Client: The target is a DUF2262 domain-containing protein from Eubacteriales.

Target sequence: MYNFTLDQFIHKKVIEINDRYPLFIFEENVTLMIECSWRLRDNETIVVGCSEYNSKETHKKTHKKLLDLLKGQAIQHIECIPPVSDLLIHFSNGLYLELFSNSTEYESWTLADEKGFQLVSAPGGKVCFFE

Starting nanobody, numbered sequentially like the target: QVQLVESGGGSVQPGESLRLSCQASGRSIRRFRMAWYRQAPGKQRELVARIFSGGAVYYGDSAWGRFTISRDNTRNTVYLQMTSLNVEDTAVYYCNGLIFRSGGGGEPDEYWGRGTQVTVSS

Co-folded model of the target and the binder:
């Protein structure tokens, strides 16, 4: 059990997704920077994969699909998963965004708000929290 | 112990460009999250740009579209390329480094430079 809460992010809607990493921007300037492996899925299948997102040939199409599926959708559940800080987000349309911390030397993802809160999946999957 | 030293500041006219450098010493910045902050007279320090250890970048509202942060880990240096400068960009610019220790939880170690002055005036 981690010693922080993510309840403040429940109901935040996706405003925009920048197409570089990706970088998610939610209401009230909440941001999720993704630098690791990830997927968007429903209950049965992977709907958007980071493999296609990271491919030059398919990036543009894949980014448009990701944005079309998630823009305006609200976070219904968000969970940082021990022991290596994978992240799960369940959206109001039933889709799941899953981040897989996968680096021994690099940060994997950062969740931040405009009030100074930052939650970081640090190298090795350790969680660093500060505000 | 890490030291961060900024350079490249100076006086320029509106519309001109400057490139700031932050030279790190003491240890490699390869795993550091690096950033540029600025503080104008009478204002609070604000984030200008951040570059993550893996190369991802984030820009504050004041920098978006005009400034570019980059890093060269072999030279242990972080850069801020500033273009289309205006009077509101006048500030002391500070280099910041954060390191998140593998295997050890808790707060990151944080380092600051002493700053370099940028002045934009006609």
């Amino acid at each position: 059990m981690y010693n922080f809460t993510l309840d403040q992010f429940i109901h935040k809607k996706v405003i925009e997704i920048n197409d570089r990493y990706p970088l998610f921007i939610f209401e009230e300037n909440v941001t999720l920077m993704i630098e690791c492996s990830w997927r968007l899925r429903d209950n049965e299948t992977i709907v958007v994969g980071c493999s296609e997102y990271n491919s030059k040939e398919t990036h543009k199409k894949t980014h448009k699909k990701l944005l079309d599926l998630l823009k305006g959708q609200a976070i219904q559940h968000i969970e940082c998963i021990p022991p290596v800080s994978d992240l799960l987000i369940h959206f109001s349309n039933g889709l799941y965004l899953e981040l897989f911390s996968n680096s021994t030397e690099y940060e994997s993802w950062t969740l931040a708000d405009e009030k100074g809160f930052q939650l970081v999946s640090a190298p090795g999957g350790k969680v660093c929290f500060f505000e | 112990q890490v030291q961060l030293v900024e350079s490249g500041g100076g006086s320029v006219q509106p519309g001109e460009s400057l490139r700031l450098s932050c030279q790190a010493s003491g240890r490699s910045i390869r795993r550091f999250r690096m950033a540029w902050y600025r503080q104008a007279p009478g204002k609070q320090r604000e984030l200008v740009a951040r570059i993550f250890s893996g190369g991802a970048v984030y820009y504050g509202d004041s920098a978006w579209g005009r400034f570019t942060i980059s890093r060269d880990n072999t030279r242990n240096t972080v850069y801020l390329q500033m273009t289309s400068l205006n009077v509101e960009d006048t500030a002391v610019y500070y280099c910041n480094g954060l390191i998140f220790r593998s295997g050890g939880g808790g707060e990151p170690d944080e380092y600051w430079g002493r700053g370099t002055q940028v002045t934009v005036s006609s």

Consultant: The structures and effects on binding all come from computation, so they are plausible estimates and not measurements.

Client: Is G55V+A56G predicted to be good or bad for binding?

Consultant: Good, and it becomes the working design. In CDR2, G55 has no steady contact, whereas V55 packs against target Y21. G56 gives up alanine's packing on target Y21, M33 and E35, but both new residues hydrogen-bond to E35 through their backbones. Binder S53 also gains a hold on target E107. Removing the methyl group may let the loop settle closer, though neither edit can be credited alone.

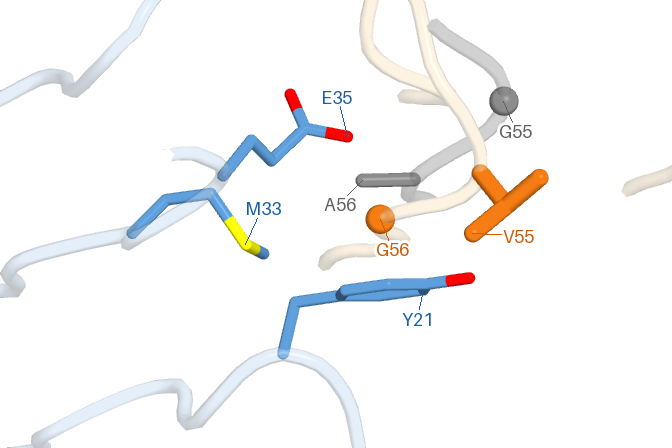
G55V+A56G beside target Y21, M33 and E35, with old side chains gray, new ones orange and target residues blue. The close-ups each come from a single predicted structure, whose polar contacts are dashed; the text counts only contacts that most of the models share.

Client: How does R31K+R33G affect the computed thermodynamic favourability of binding?

Consultant: It drops sharply, and no reliable complex emerges. These CDR1 arginines meet an acidic target loop: R31 forms a salt bridge with E105, and R33 forms one with E107 while hydrogen-bonding to T110 and Q118. Lysine keeps the charge but glycine removes the whole side chain, so I suspect R33G more.

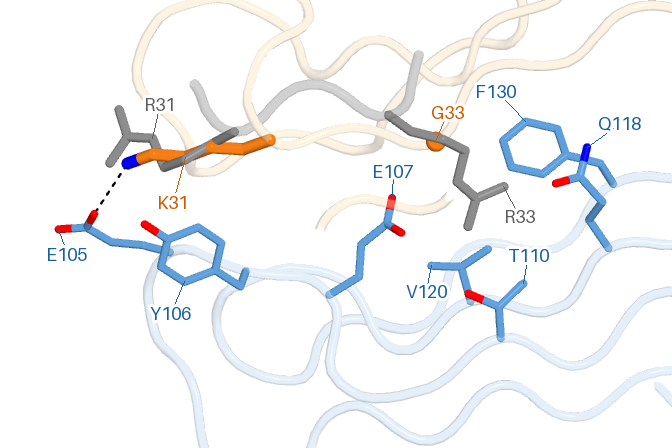
R31K+R33G with target E105, Y106, E107, T110 and Q118.

Client: How does Y58L+L98I alter the way the binder is predicted to recognise the target?

Consultant: Recognition improves, and both edits join the working design. In CDR2, Y58 rests on target T31, while leucine only brushes T31 and L23. In CDR3, I98 packs against target F130, which L98 hardly reaches. That snugger hydrophobic fit may outweigh binder R31 losing its packing on target Y106, but the edits' shares are unknown.

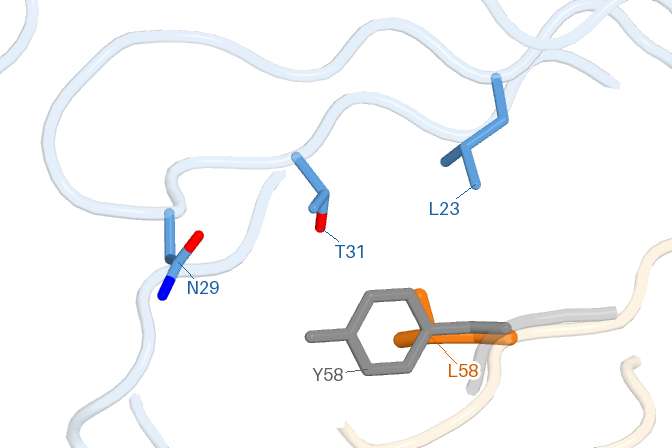
Y58L near target L23, N29 and T31.

Client: Is predicted binding enhanced by the F52R+G56M variant?

Consultant: No, it is greatly diminished, with no trustworthy placement on the target. Binder F52 lies against target M33 and T110, a spot probably ill suited to a charge. Methionine may also crowd the place where G56 brings its backbone up to target E35.

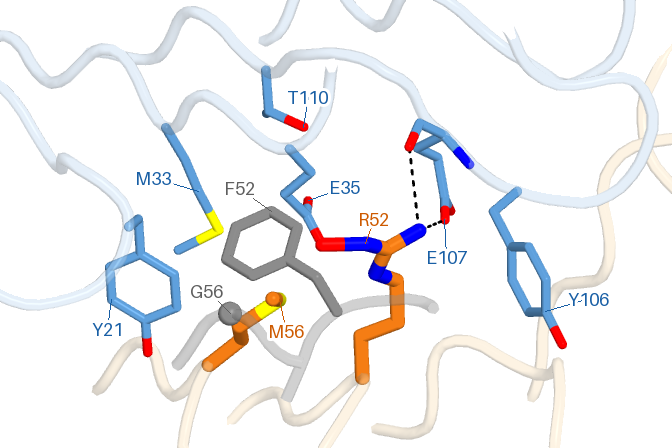
F52R+G56M with target Y21, M33, E35 and T110.

Client: Is R50S+S53A good or bad for binding in the predictions?

Consultant: Very bad, leaving the binding mode unresolved. Binder R50 only grazes target Q118, but S53 hydrogen-bonds to both the backbone and side chain of target E107. Alanine lacks the hydroxyl for that, a plausible cause, although R50 could also support the nanobody's own structure.

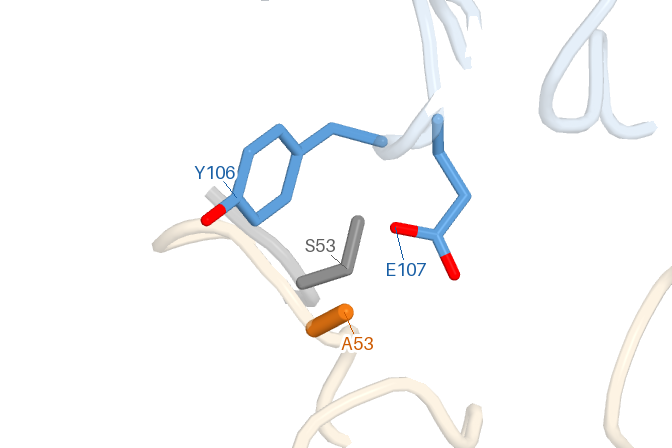
S53A next to target Y106 and E107.

Client: What does G54K do to the predicted favourability of binding?

Consultant: It goes up, so K54 enters the working design. Glycine at this CDR2 position scarcely meets target E35 and Y106. Lysine packs against both and hydrogen-bonds with E35 in two ways, through its own backbone and from its side chain to the target's backbone. Binder R31 also regains its packing on Y106. Lysine seems to suit the site by offering a long hydrocarbon stem with a hydrogen-bond donor at the tip.

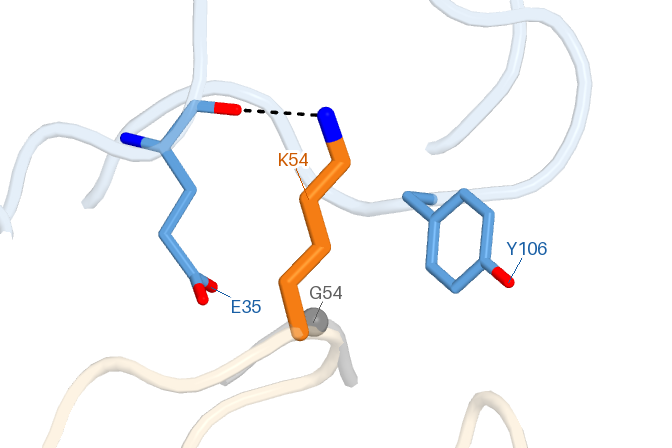
G54K with target E35 and Y106.

Client: How does R33Q+K54R change recognition in the model?

Consultant: It worsens greatly. Q33 still hydrogen-bonds to target E107, but the salt bridge and the bonds to target T110 and Q118 disappear. R54 keeps the packing on target E35 and Y106, yet loses lysine's side-chain bond to the E35 backbone. Either loss could matter, so these similar-looking residues may be poor substitutes.

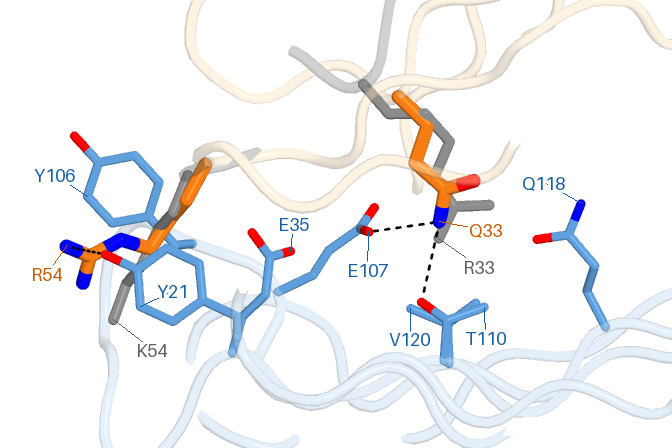
R33Q+K54R among target E35, Y106, E107, T110 and Q118.

Client: Does G56L+G105N enhance the expected binding?

Consultant: No, it is much diminished, and the binder finds no convincing position. Its G105, in CDR3, makes only glancing contact with target K126, whereas G56 sits close against target E35. As with methionine, I infer that there is too little room for a large side chain at 56, though G105N may contribute.

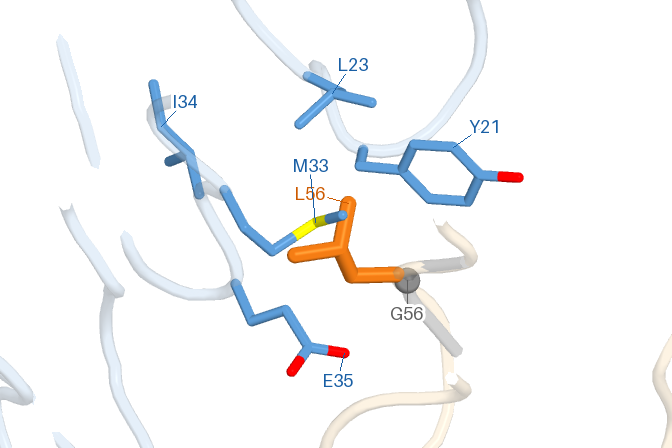
G56L laid onto the working design's pose, with target Y21, L23, M33 and E35.

Client: Would R31I+G105E be good or bad for predicted binding?

Consultant: Very bad, with no dependable complex to inspect. Isoleucine cannot reproduce binder R31's salt bridge to target E105 or its hydrogen bond to that residue's backbone. Glutamate at binder position 105 might pair with target K126, but it also adds negative charge facing an acidic target and may stiffen CDR3.

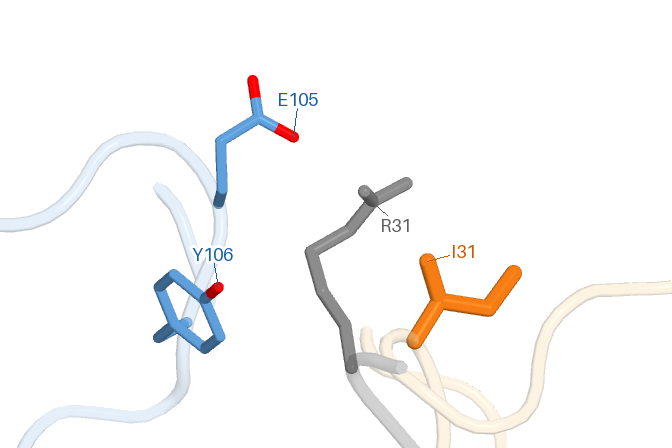
R31I laid onto the working design's pose, beside target E105 and Y106.

Client: How is the modelled favourability of binding affected by S53N+V55S?

Consultant: It goes down. N53 packs on target Y106 and E107 and bonds to the E107 side chain, but loses serine's hydrogen bonds to target E35 and the E107 backbone. S55 keeps valine's contacts with target Y21 and E35, though with less nonpolar surface. Both changes plausibly loosen the fit of CDR2.

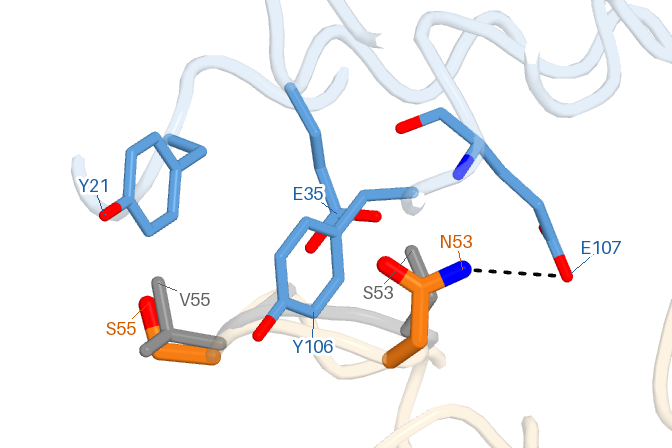
S53N+V55S with target Y21, E35, Y106 and E107.

Client: How is S53L+K54W expected to alter recognition?

Consultant: It becomes far worse, and the docking is too uncertain to read. Binder S53 and K54 use their side chains to hydrogen-bond to the target backbone at E107 and E35 respectively. Two bulky hydrophobic replacements probably disrupt those bonds and crowd the site.

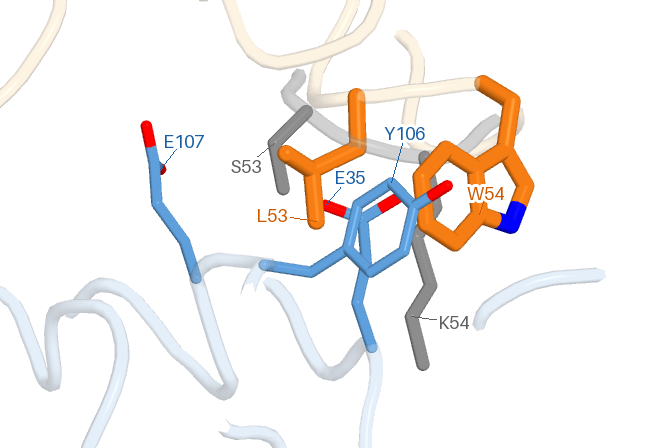
S53L+K54W laid onto the working design's pose, near target E35, Y106 and E107.

Client: Is binding enhanced by S102K, according to the predictions?

Consultant: No, it is greatly diminished. In CDR3, S102 rests against target P123, while lysine leaves it and forms a salt bridge with target E105. Binder D61 also comes near target E114, a pairing of like charges. That repulsion and the lost packing may contribute, but the contacts do not fully explain so large a drop.

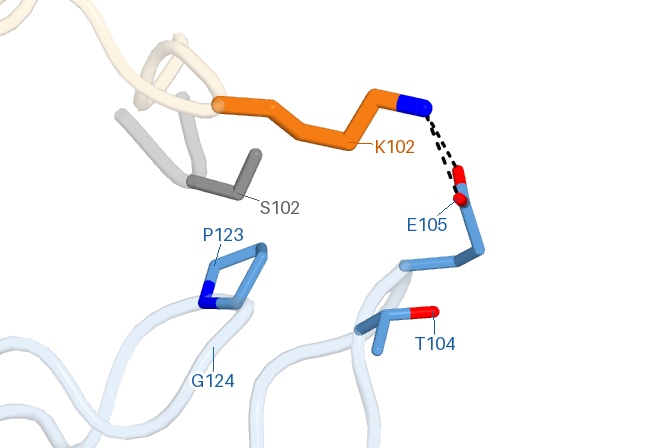
S102K with target T104, E105, P123 and G124.

Client: Is K54G+V55G computed to be good or bad for binding?

Consultant: Very bad. G54 makes backbone hydrogen bonds to target Y21 and E35, but the side-chain packing on Y21, E35 and Y106 largely vanishes. Binder S53 loses its hold on target E107, and G56 its bond to E35. With three glycines in a row, CDR2 is probably too flexible to keep its neighbouring contacts aligned.

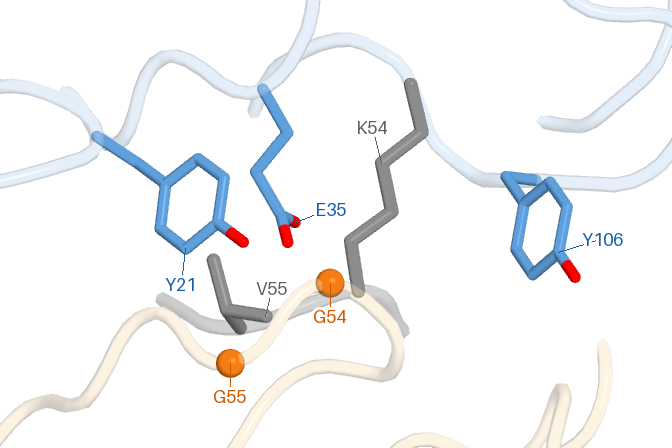
K54G+V55G beside target Y21, E35 and Y106.

Client: What happens to the predicted favourability of binding with R30L+K54V?

Consultant: It falls steeply, with no credible bound arrangement. Binder R30, in CDR1, hydrogen-bonds to target Y106, and K54 packs on that same tyrosine while bonding to target E35. Neither replacement has a polar side chain, and valine is much shorter than lysine, so the grip around Y106 likely suffers from both sides.

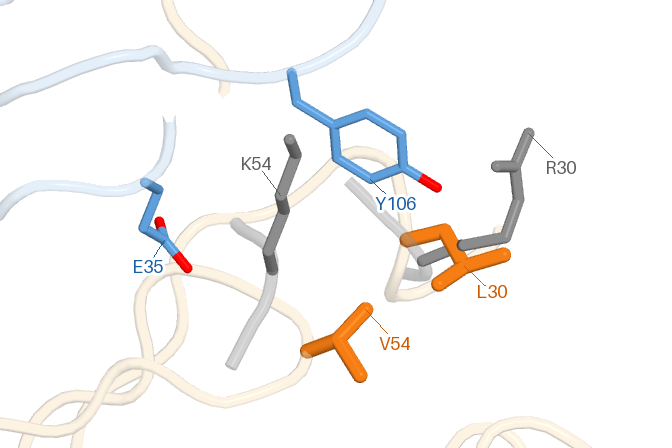
R30L+K54V laid onto the working design's pose, with target E35 and Y106.

Client: How does K54M alter predicted recognition?

Consultant: It worsens. Methionine keeps the packing on target E35 and Y106 and its own backbone bond to E35, but cannot make lysine's side-chain hydrogen bond. Elsewhere, binder R30 gains a salt bridge with target E105, and binder P108 loses contact with target F130. Since this is a single edit, it suggests that lysine's charged tip matters as well as its stem.

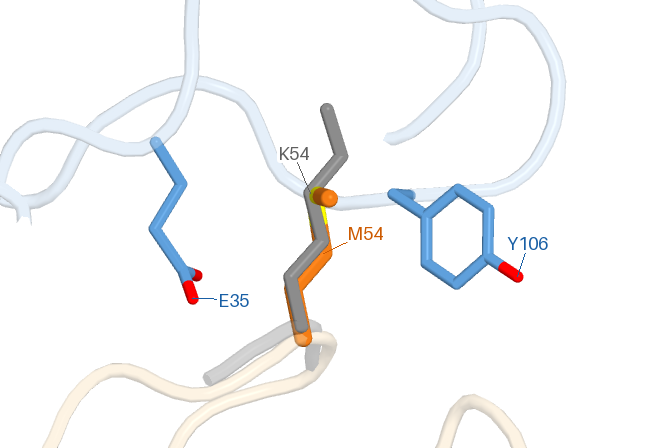
K54M with target E35 and Y106.

Client: Which design comes out best overall?

Consultant: The one carrying G54K+G55V+A56G+Y58L+L98I. It is predicted to bind far better than the starting nanobody, with a confidently modelled interface.

Its sequence is: QVQLVESGGGSVQPGESLRLSCQASGRSIRRFRMAWYRQAPGKQRELVARIFSKVGVLYGDSAWGRFTISRDNTRNTVYLQMTSLNVEDTAVYYCNGIIFRSGGGGEPDEYWGRGTQVTVSS

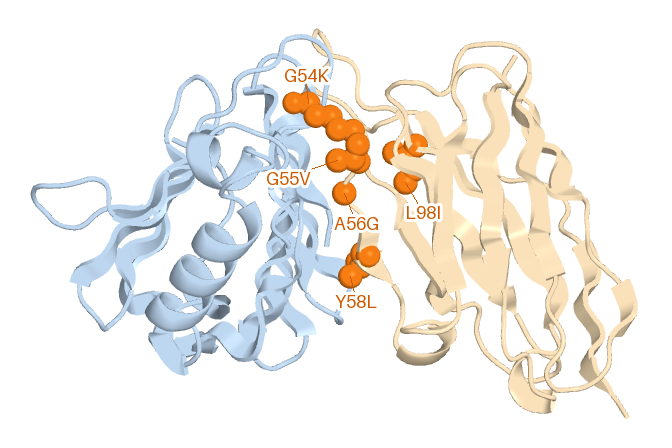
The whole final complex, with the target pale blue, the binder pale orange and side chains that differ from the start as orange spheres.

Client: What does this target want from a binder?

Consultant: The predictions favor CDR1 arginines at 30, 31 and 33, meeting target Y106, E105 and E107 respectively. In CDR2, they favor aromatic F52 against target M33 and T110, small polar S53 at E107, long charged K54 at E35 and Y106, and nonpolar V55 on Y21. Glycine at 56 appears to let the backbone approach target E35.

CDR3 supplies hydrophobic packing. Binder F100, which no variant changes, contacts target V120, A122, C128 and F130, while S102 rests on P123 and P108 on F130. L58 and I98 are favored as a pair.

The predictions argue against removing the CDR1 arginines, adding bulk at 53 or 56, stripping CDR2 down to glycines, or placing lysine at 102 for the sake of a salt bridge. Most of these cautions rest on paired edits, so the clearest single-position preferences are lysine at 54 and serine over lysine at 102.